# Minibinder variants against Cas2

A tyrosine on a strand of the target, the CRISPR-associated endoribonuclease Cas2 from Bacillota, offered a binder both a ring to pack against and a hydroxyl to hydrogen bond with. Around it lay a partly nonpolar surface of strands, bordered by charged side chains and loops.

Target sequence: MYIILTYDVHRKRVAKVLKTCRKYLVHVQKSVFEGHITPAKLSSLQRELAKIIESQTDSVQIYQLESPKYTRKIQIGIVESNEFIL

Starting minibinder, 84 residues: MSEEELAGLSRKQAIVVGDAFLKQAIEAYFKVKDPELKRAIKFAIYNVIRYLSKVYRGRYESENRQIYVKHVARLQALIEEARQ

All structures and changes in binding described here were computed, and none was measured.

The starting binder, which served as the first lead, used two helices. On helix 2, its Asp19 and Leu22 met that target tyrosine, Tyr63, while its Ile26 and Phe30 rested on target Leu65. Helix 3 ran across the strands, from binder Lys42 and Tyr46 at target Glu34 to binder Arg57 at target Asp8. Every swap below was made in the binder, on the current lead.

Design 1. Scoring lysine in place of Glu4 and glutamine in place of Phe43 suggested about the same predicted binding. Glu4, on helix 1, had made no lasting contact with the target, and Phe43, on helix 3, had only grazed target Gln29. The variant could not be placed reliably on the target, so its contacts offered no explanation. Neither swap was kept.

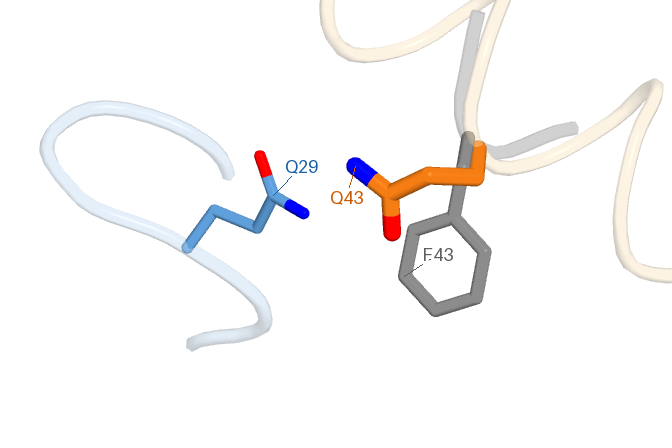
Glutamine (orange) in place of binder Phe43 (gray), with target Gln29 (blue). Throughout, dashed lines are the polar contacts of just the one model drawn; a bond that most other predictions lack is treated as absent in the text.

Design 2. For predicted binding, glutamine in place of Asp19 was inconsequential. The aspartate had hydrogen bonded to target Tyr63 and formed a salt bridge with target Lys73. The neutral glutamine lay against target Ile85 and Leu86 instead, and binder Tyr56 lost its packing with target Gln75. The new packing may have offset the lost polar contacts. The lead kept its aspartate.

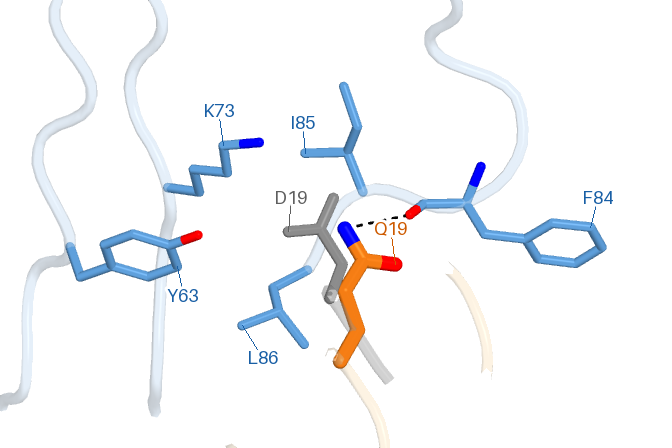
Glutamine in place of binder Asp19, with target Tyr63, Lys73, Ile85 and Leu86.

Design 3. The variant with leucine in place of Lys42 and aspartate in place of Phe43, set against the current lead, was predicted to be a weaker binder. Leucine could not replace the lysine's salt bridge to target Glu34, and aspartate added negative charge to the same stretch of helix 3. That shift in charge may have suited the acidic neighbor poorly, but no dependable model of the complex emerged to support the idea. The pair was dropped.

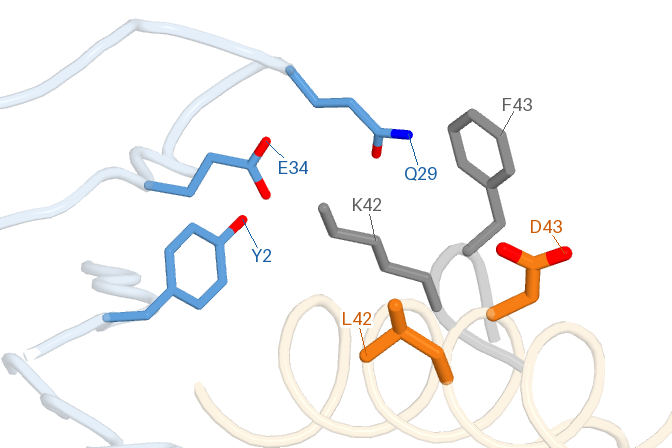
Leucine and aspartate in place of binder Lys42 and Phe43, with target Tyr2, Gln29 and Glu34.

Design 4. With glutamate in place of Tyr56, modelled binding appeared unaffected. This helix 3 tyrosine had lain against target Gln61, Lys73 and Gln75, hydrogen bonding to the lysine. Glutamate formed a salt bridge with that lysine and a hydrogen bond to target Gln61, while binder Ile26 and Phe30 each lost some packing. Charge pairing apparently made up for the missing ring, and the lead did not change.

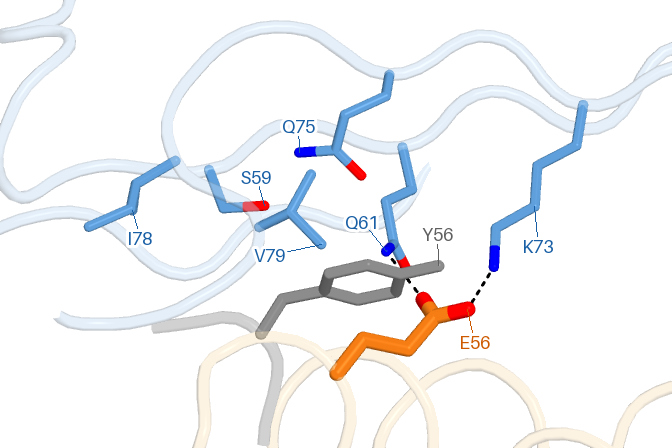
Glutamate in place of binder Tyr56, with target Gln61, Lys73 and Gln75.

Design 5. Scoring glutamine in place of Arg50 and histidine in place of Arg57 suggested essentially unchanged binding in the model. Arg50, on helix 3, had rested on target Lys30 and Val32, which glutamine only brushed. Histidine gave up the salt bridge from Arg57 to target Asp8 but hydrogen bonded to the target backbone at Asp8, Thr57 and Ser59. Binder Arg11 also gained a salt bridge to target Glu80, so gains and losses may have cancelled. Neither swap went forward.

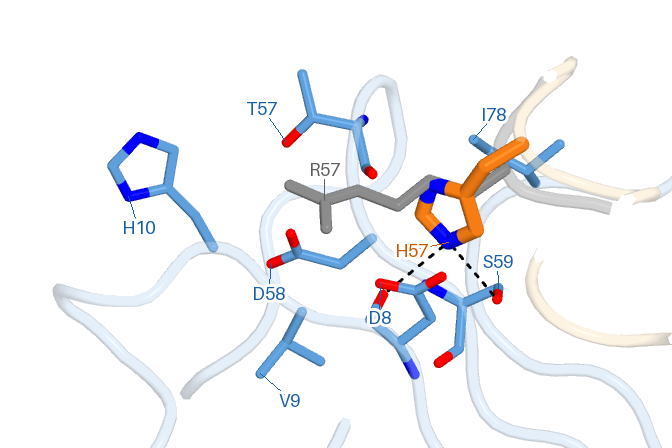
Histidine in place of binder Arg57, with target Asp8, Thr57, Asp58 and Ser59.

Design 6. For computed binding, threonine in place of Glu27 and valine in place of Tyr56 made little difference. Position 27, on helix 2, skimmed target Pro68 with either side chain. Valine could not keep the tyrosine's hydrogen bond to target Lys73 and settled against target Ile78 and Val79, while binder Leu52 gained contact with target Tyr63. Position 56 thus seemed to have both polar and nonpolar partners within reach. The current lead stayed.

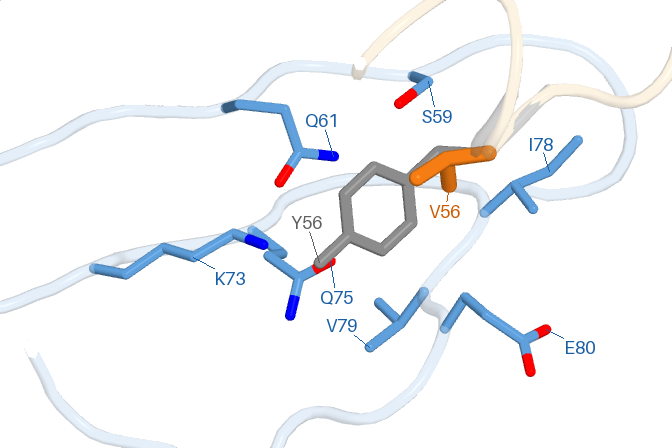
Valine in place of binder Tyr56, with target Gln61, Lys73, Ile78 and Val79.

Design 7. The variant with leucine in place of Lys42 and alanine in place of Ser53 was predicted to bind about as well as the current lead. The salt bridge to target Glu34 disappeared, as did the backbone hydrogen bond between Ser53 and target Gln61, and both new side chains touched the target only lightly. Tolerance of Leu42 here hinted that Asp43 had been the trouble in design 3, although neither was tested alone. The variant was set aside.

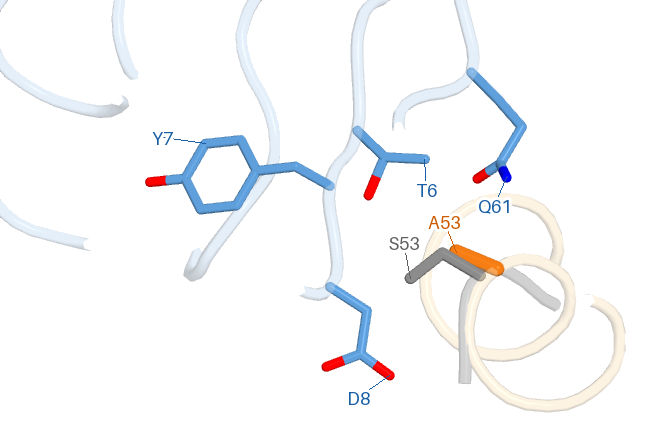
Alanine in place of binder Ser53, with target Thr6, Tyr7, Asp8 and Gln61.

Design 8. With glutamate in place of Arg50 and alanine in place of Ser53, predicted binding appeared enhanced. Glutamate kept the packing against target Lys30 and Val32 and added a hydrogen bond to target Gln29, while alanine sat against target Thr6 and Tyr7. Binder Asn47 also bonded to that glutamine as binder Tyr46 left it, and binder Lys54 reached target Asp8. An acid plausibly suited the surroundings of target Lys30 better than arginine, and a methyl group may have fitted neatly against the strand. Neither swap could be credited alone, and both entered the new lead.

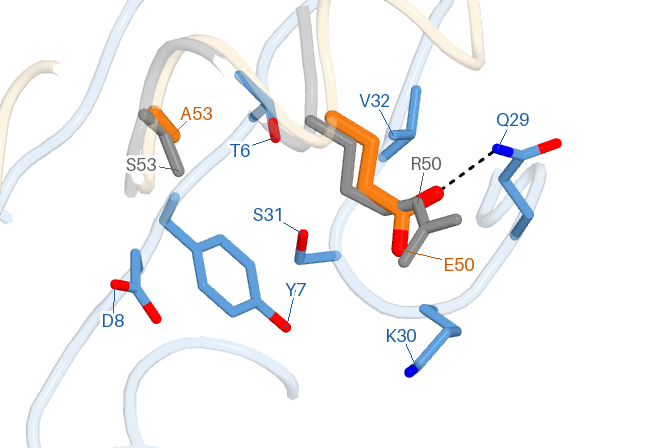
Glutamate and alanine in place of binder Arg50 and Ser53, with target Thr6, Tyr7, Gln29, Lys30 and Val32.

Design 9. Scoring valine in place of Ile49 suggested far better predicted binding. In the middle of helix 3, isoleucine had touched target Ile4, Thr6 and Tyr63. Valine exchanged target Ile4 for Val32, kept the other partners and gained a backbone hydrogen bond with target Thr6. Elsewhere, binder Arg57 reached target Ser59, and binder Tyr56 lost a hydrogen bond to target Gln75. Valine is branched like isoleucine but one carbon smaller, which probably let the helix sit closer to the strands. This design became the current lead.

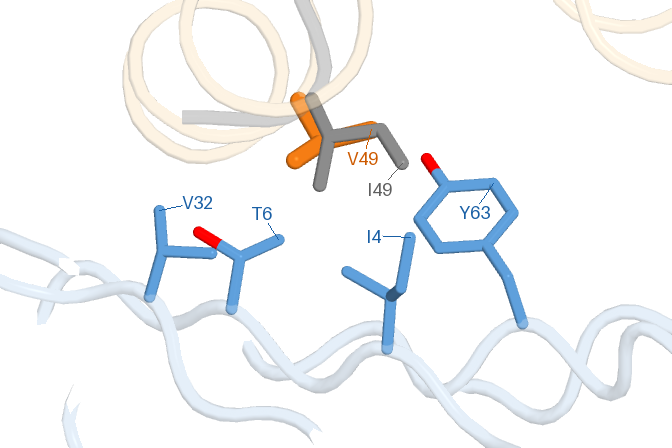
Valine in place of binder Ile49, with target Ile4, Thr6, Val32 and Tyr63.

Design 10. For predicted binding, leucine in place of Glu50 together with glutamine in place of Arg57 was very harmful. Leucine still lay on target Lys30 and Val32 but could not hydrogen bond to target Gln29. Glutamine made hydrogen bonds to the target's loops yet lost the arginine's salt bridges to target Asp8 and Asp58. Binder Val49 also lost its backbone bond with target Thr6, suggesting that the helix had shifted. The cost could not be divided between the swaps, and both were discarded.

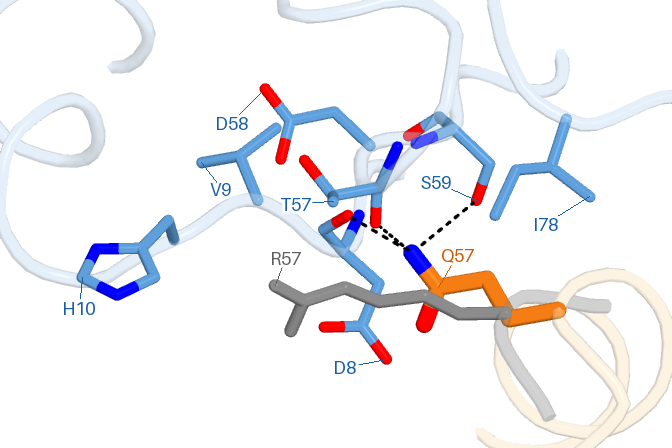
Glutamine in place of binder Arg57, with target Asp8, Thr57, Asp58 and Ser59.

Design 11. The variant with leucine in place of Asn47 and arginine in place of Val49, set against the current lead, was computed to be a much weaker binder. Asn47 had hydrogen bonded to target Gln29, and Val49 had nestled among target Thr6, Val32 and Tyr63. No trustworthy bound arrangement was found. A long, charged arginine would probably fit that snug site badly, though the loss of the asparagine's amide may also have mattered. The lead retained both residues.

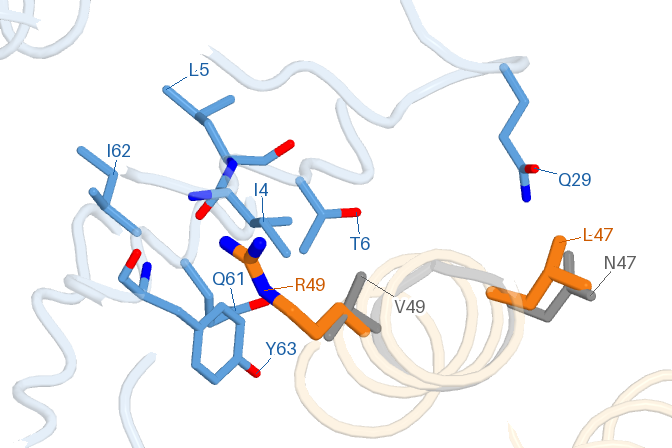
Arginine and leucine in place of binder Val49 and Asn47, laid onto the earlier design's pose, with target Thr6, Gln29, Gln61 and Tyr63.

Design 12. With phenylalanine in place of Ile26 and glutamine in place of Phe43, modelled binding appeared stronger. In the lead, Ile26 had reached only target Leu65, whereas the ring spanned target Tyr63, Leu65 and Thr71. Phe43 had lacked a steady partner, and glutamine hydrogen bonded to target Gln29. Binder Tyr46 lost contact with target Ile4. Broader nonpolar coverage and the added bond could both have helped, although Gln43 had brought no gain in the different setting of design 1. Both swaps were carried into the new lead.

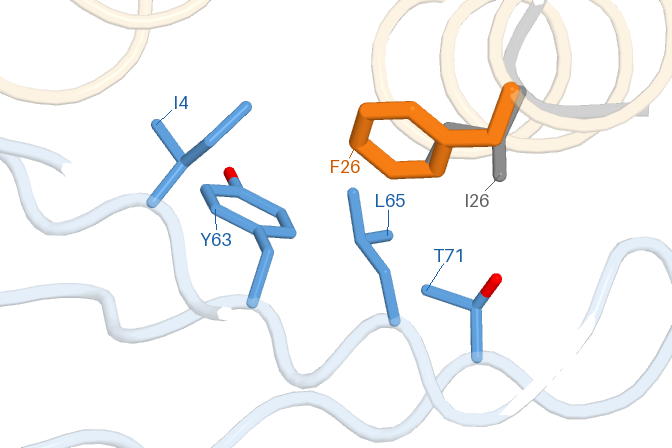
Phenylalanine in place of binder Ile26, with target Ile4, Tyr63, Leu65 and Thr71.

Design 13. Scoring methionine in place of Val16 suggested no real change in predicted binding. The valine, on helix 2, had leaned on Ile85 near the end of the target chain. The longer, more flexible methionine found no stable partner, and binder Arg11 lost its packing with target Glu80. These peripheral contacts seemed to contribute little. The swap was not kept.

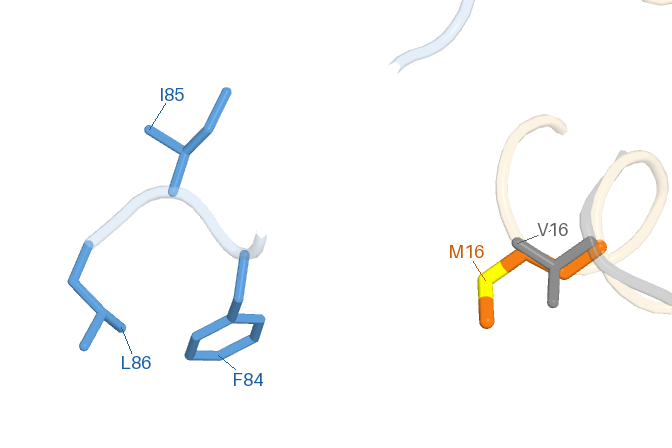
Methionine in place of binder Val16, with target Phe84, Ile85 and Leu86.

Design 14. For modelled binding, isoleucine in place of Val16 and tyrosine in place of Phe30 were inconsequential. Isoleucine did not hold the contact with target Ile85. Phe30 had covered target Leu65, Ser67 and Pro68, while tyrosine kept only the proline. The reduced contacts did not explain the even result, though a ring against the proline may have been enough. The lead stood.

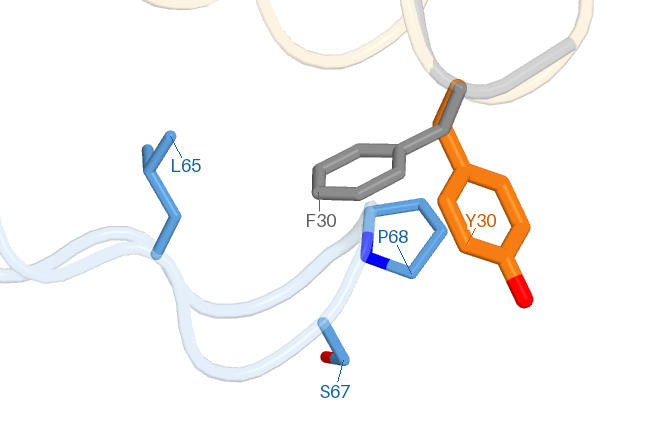
Tyrosine in place of binder Phe30, with target Leu65, Ser67 and Pro68.

Design 15. The variant with isoleucine in place of Val16 and phenylalanine in place of Tyr60 was predicted to be roughly equivalent to the current lead. Position 16 again let go of target Ile85, and binder Arg11 no longer lay against target Glu80. Position 60, in a binder loop, had no persistent target contact with either ring, so its hydroxyl probably mattered little to the interface. Neither swap was adopted.

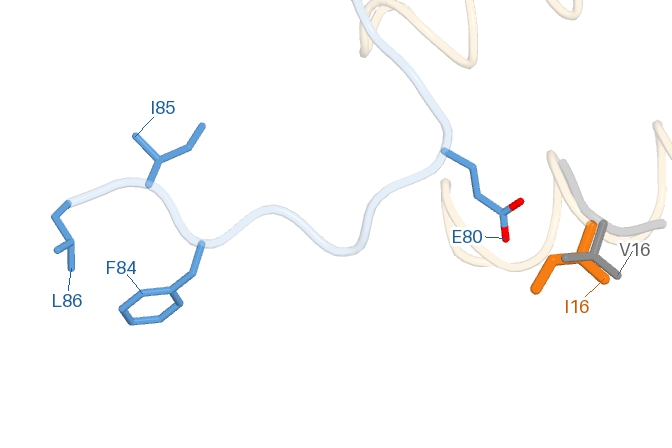
Isoleucine in place of binder Val16, with target Glu80, Phe84, Ile85 and Leu86.

Design 16. With aspartate in place of Val16 and glutamate in place of Leu22, predicted binding appeared greatly diminished. The original helix 2 side chains had rested on target Ile85 and Tyr63, respectively, and neither acid held any contact. Helix 3 changed too, as binder Glu50 moved from target Lys30 to Ser31 and binder Ala53 lost a backbone bond with target Ser59. Since losing the target Ile85 contact had been tolerated before, a charge at position 22 was the likelier cause, but an acid at 16 was never tested separately. The pair was rejected.

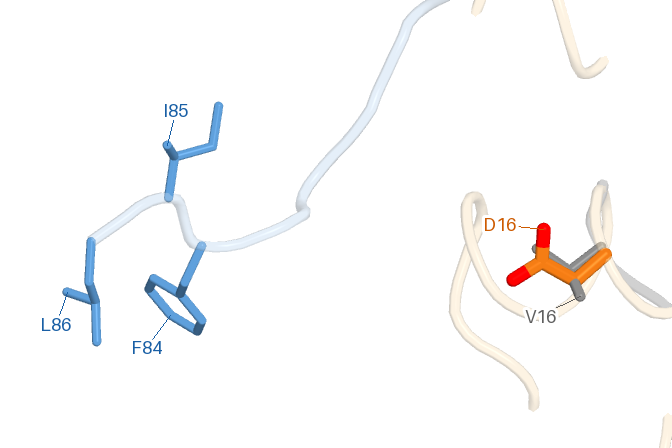
Aspartate in place of binder Val16, with target Phe84, Ile85 and Leu86.

Design 17. Scoring glutamate in place of Asp19 suggested that computed binding stayed about level. The longer acid preserved the salt bridge to target Lys73 and added packing and a hydrogen bond with target Tyr63. Binder Tyr56 lost packing with target Gln75, and binder Arg57 shifted its packing from target Ser59 to Thr57. As in design 2, position 19 seemed able to change contacts without a net effect. Aspartate remained in the lead.

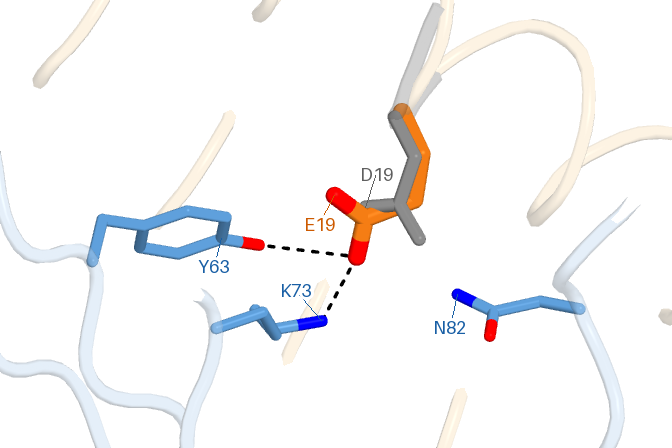
Glutamate in place of binder Asp19, with target Tyr63, Lys73 and Asn82.

Design 18. For predicted binding, methionine in place of Tyr46 was of little consequence. The tyrosine had lain against target Val28 and Glu34 and hydrogen bonded to the latter. Methionine kept that packing and reached target Ile4 but lost the bond, and binder Lys42 lost its own to target Tyr2. Added nonpolar contact may have balanced those losses. The swap was not carried forward.

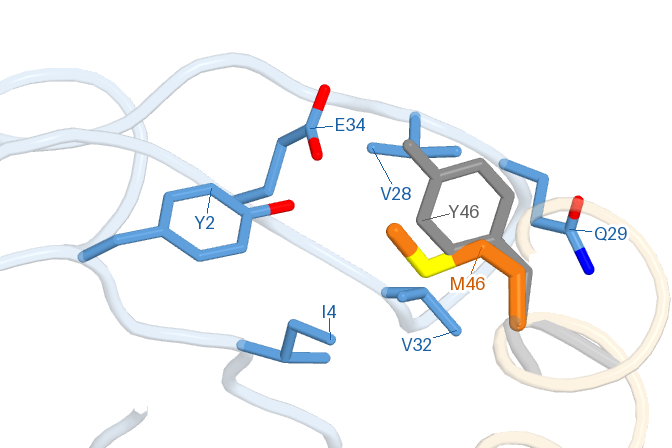
Methionine in place of binder Tyr46, with target Tyr2, Ile4, Val28 and Glu34.

The best design overall was design 12, which differed from the start by Phe26, Gln43, Val49, Glu50 and Ala53. It was predicted to bind far better than the start, and its interface was modelled with confidence.

Final sequence: MSEEELAGLSRKQAIVVGDAFLKQAFEAYFKVKDPELKRAIKQAIYNVVEYLAKVYRGRYESENRQIYVKHVARLQALIEEARQ

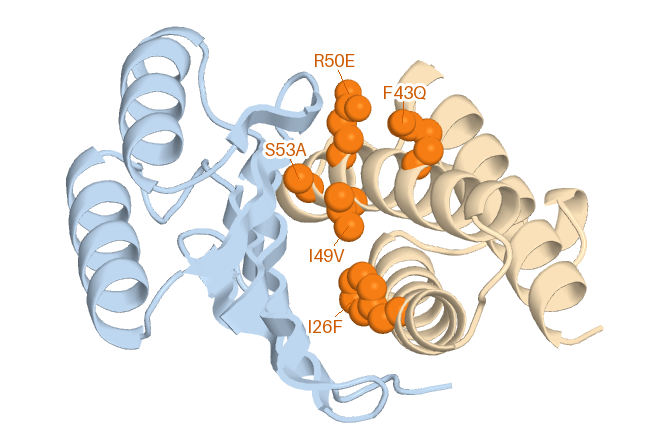
The whole final complex, with the target pale blue, the binder pale orange and side chains that differ from the start as orange spheres.

Against this target, the predictions favored a close, nonpolar fit over the strands. On binder helix 3, that meant small side chains: valine at 49, the clearest single gain, against target Thr6, Val32 and Tyr63, with alanine at 53 nearby. On helix 2, it meant larger ones, with leucine at 22 and aromatic rings at 26 and 30 covering target Tyr63, Leu65 and Pro68.

Around that core, the favored binder offered hydrogen bonds to target Gln29 from Gln43, Asn47 and Glu50, and positive charge to target Asp8 from Lys54, Arg57 and Arg59. Its Lys42 paired with target Glu34. Support for these came from paired swaps or modelled contacts alone. Binder positions 19, 46 and 56 tolerated the alternatives tried, and 16 accepted other nonpolar residues. The predictions disfavored combinations that put charge into the core at 22 or 49, removed both Glu50 and Arg57, or took away Lys42 while placing an acid beside it.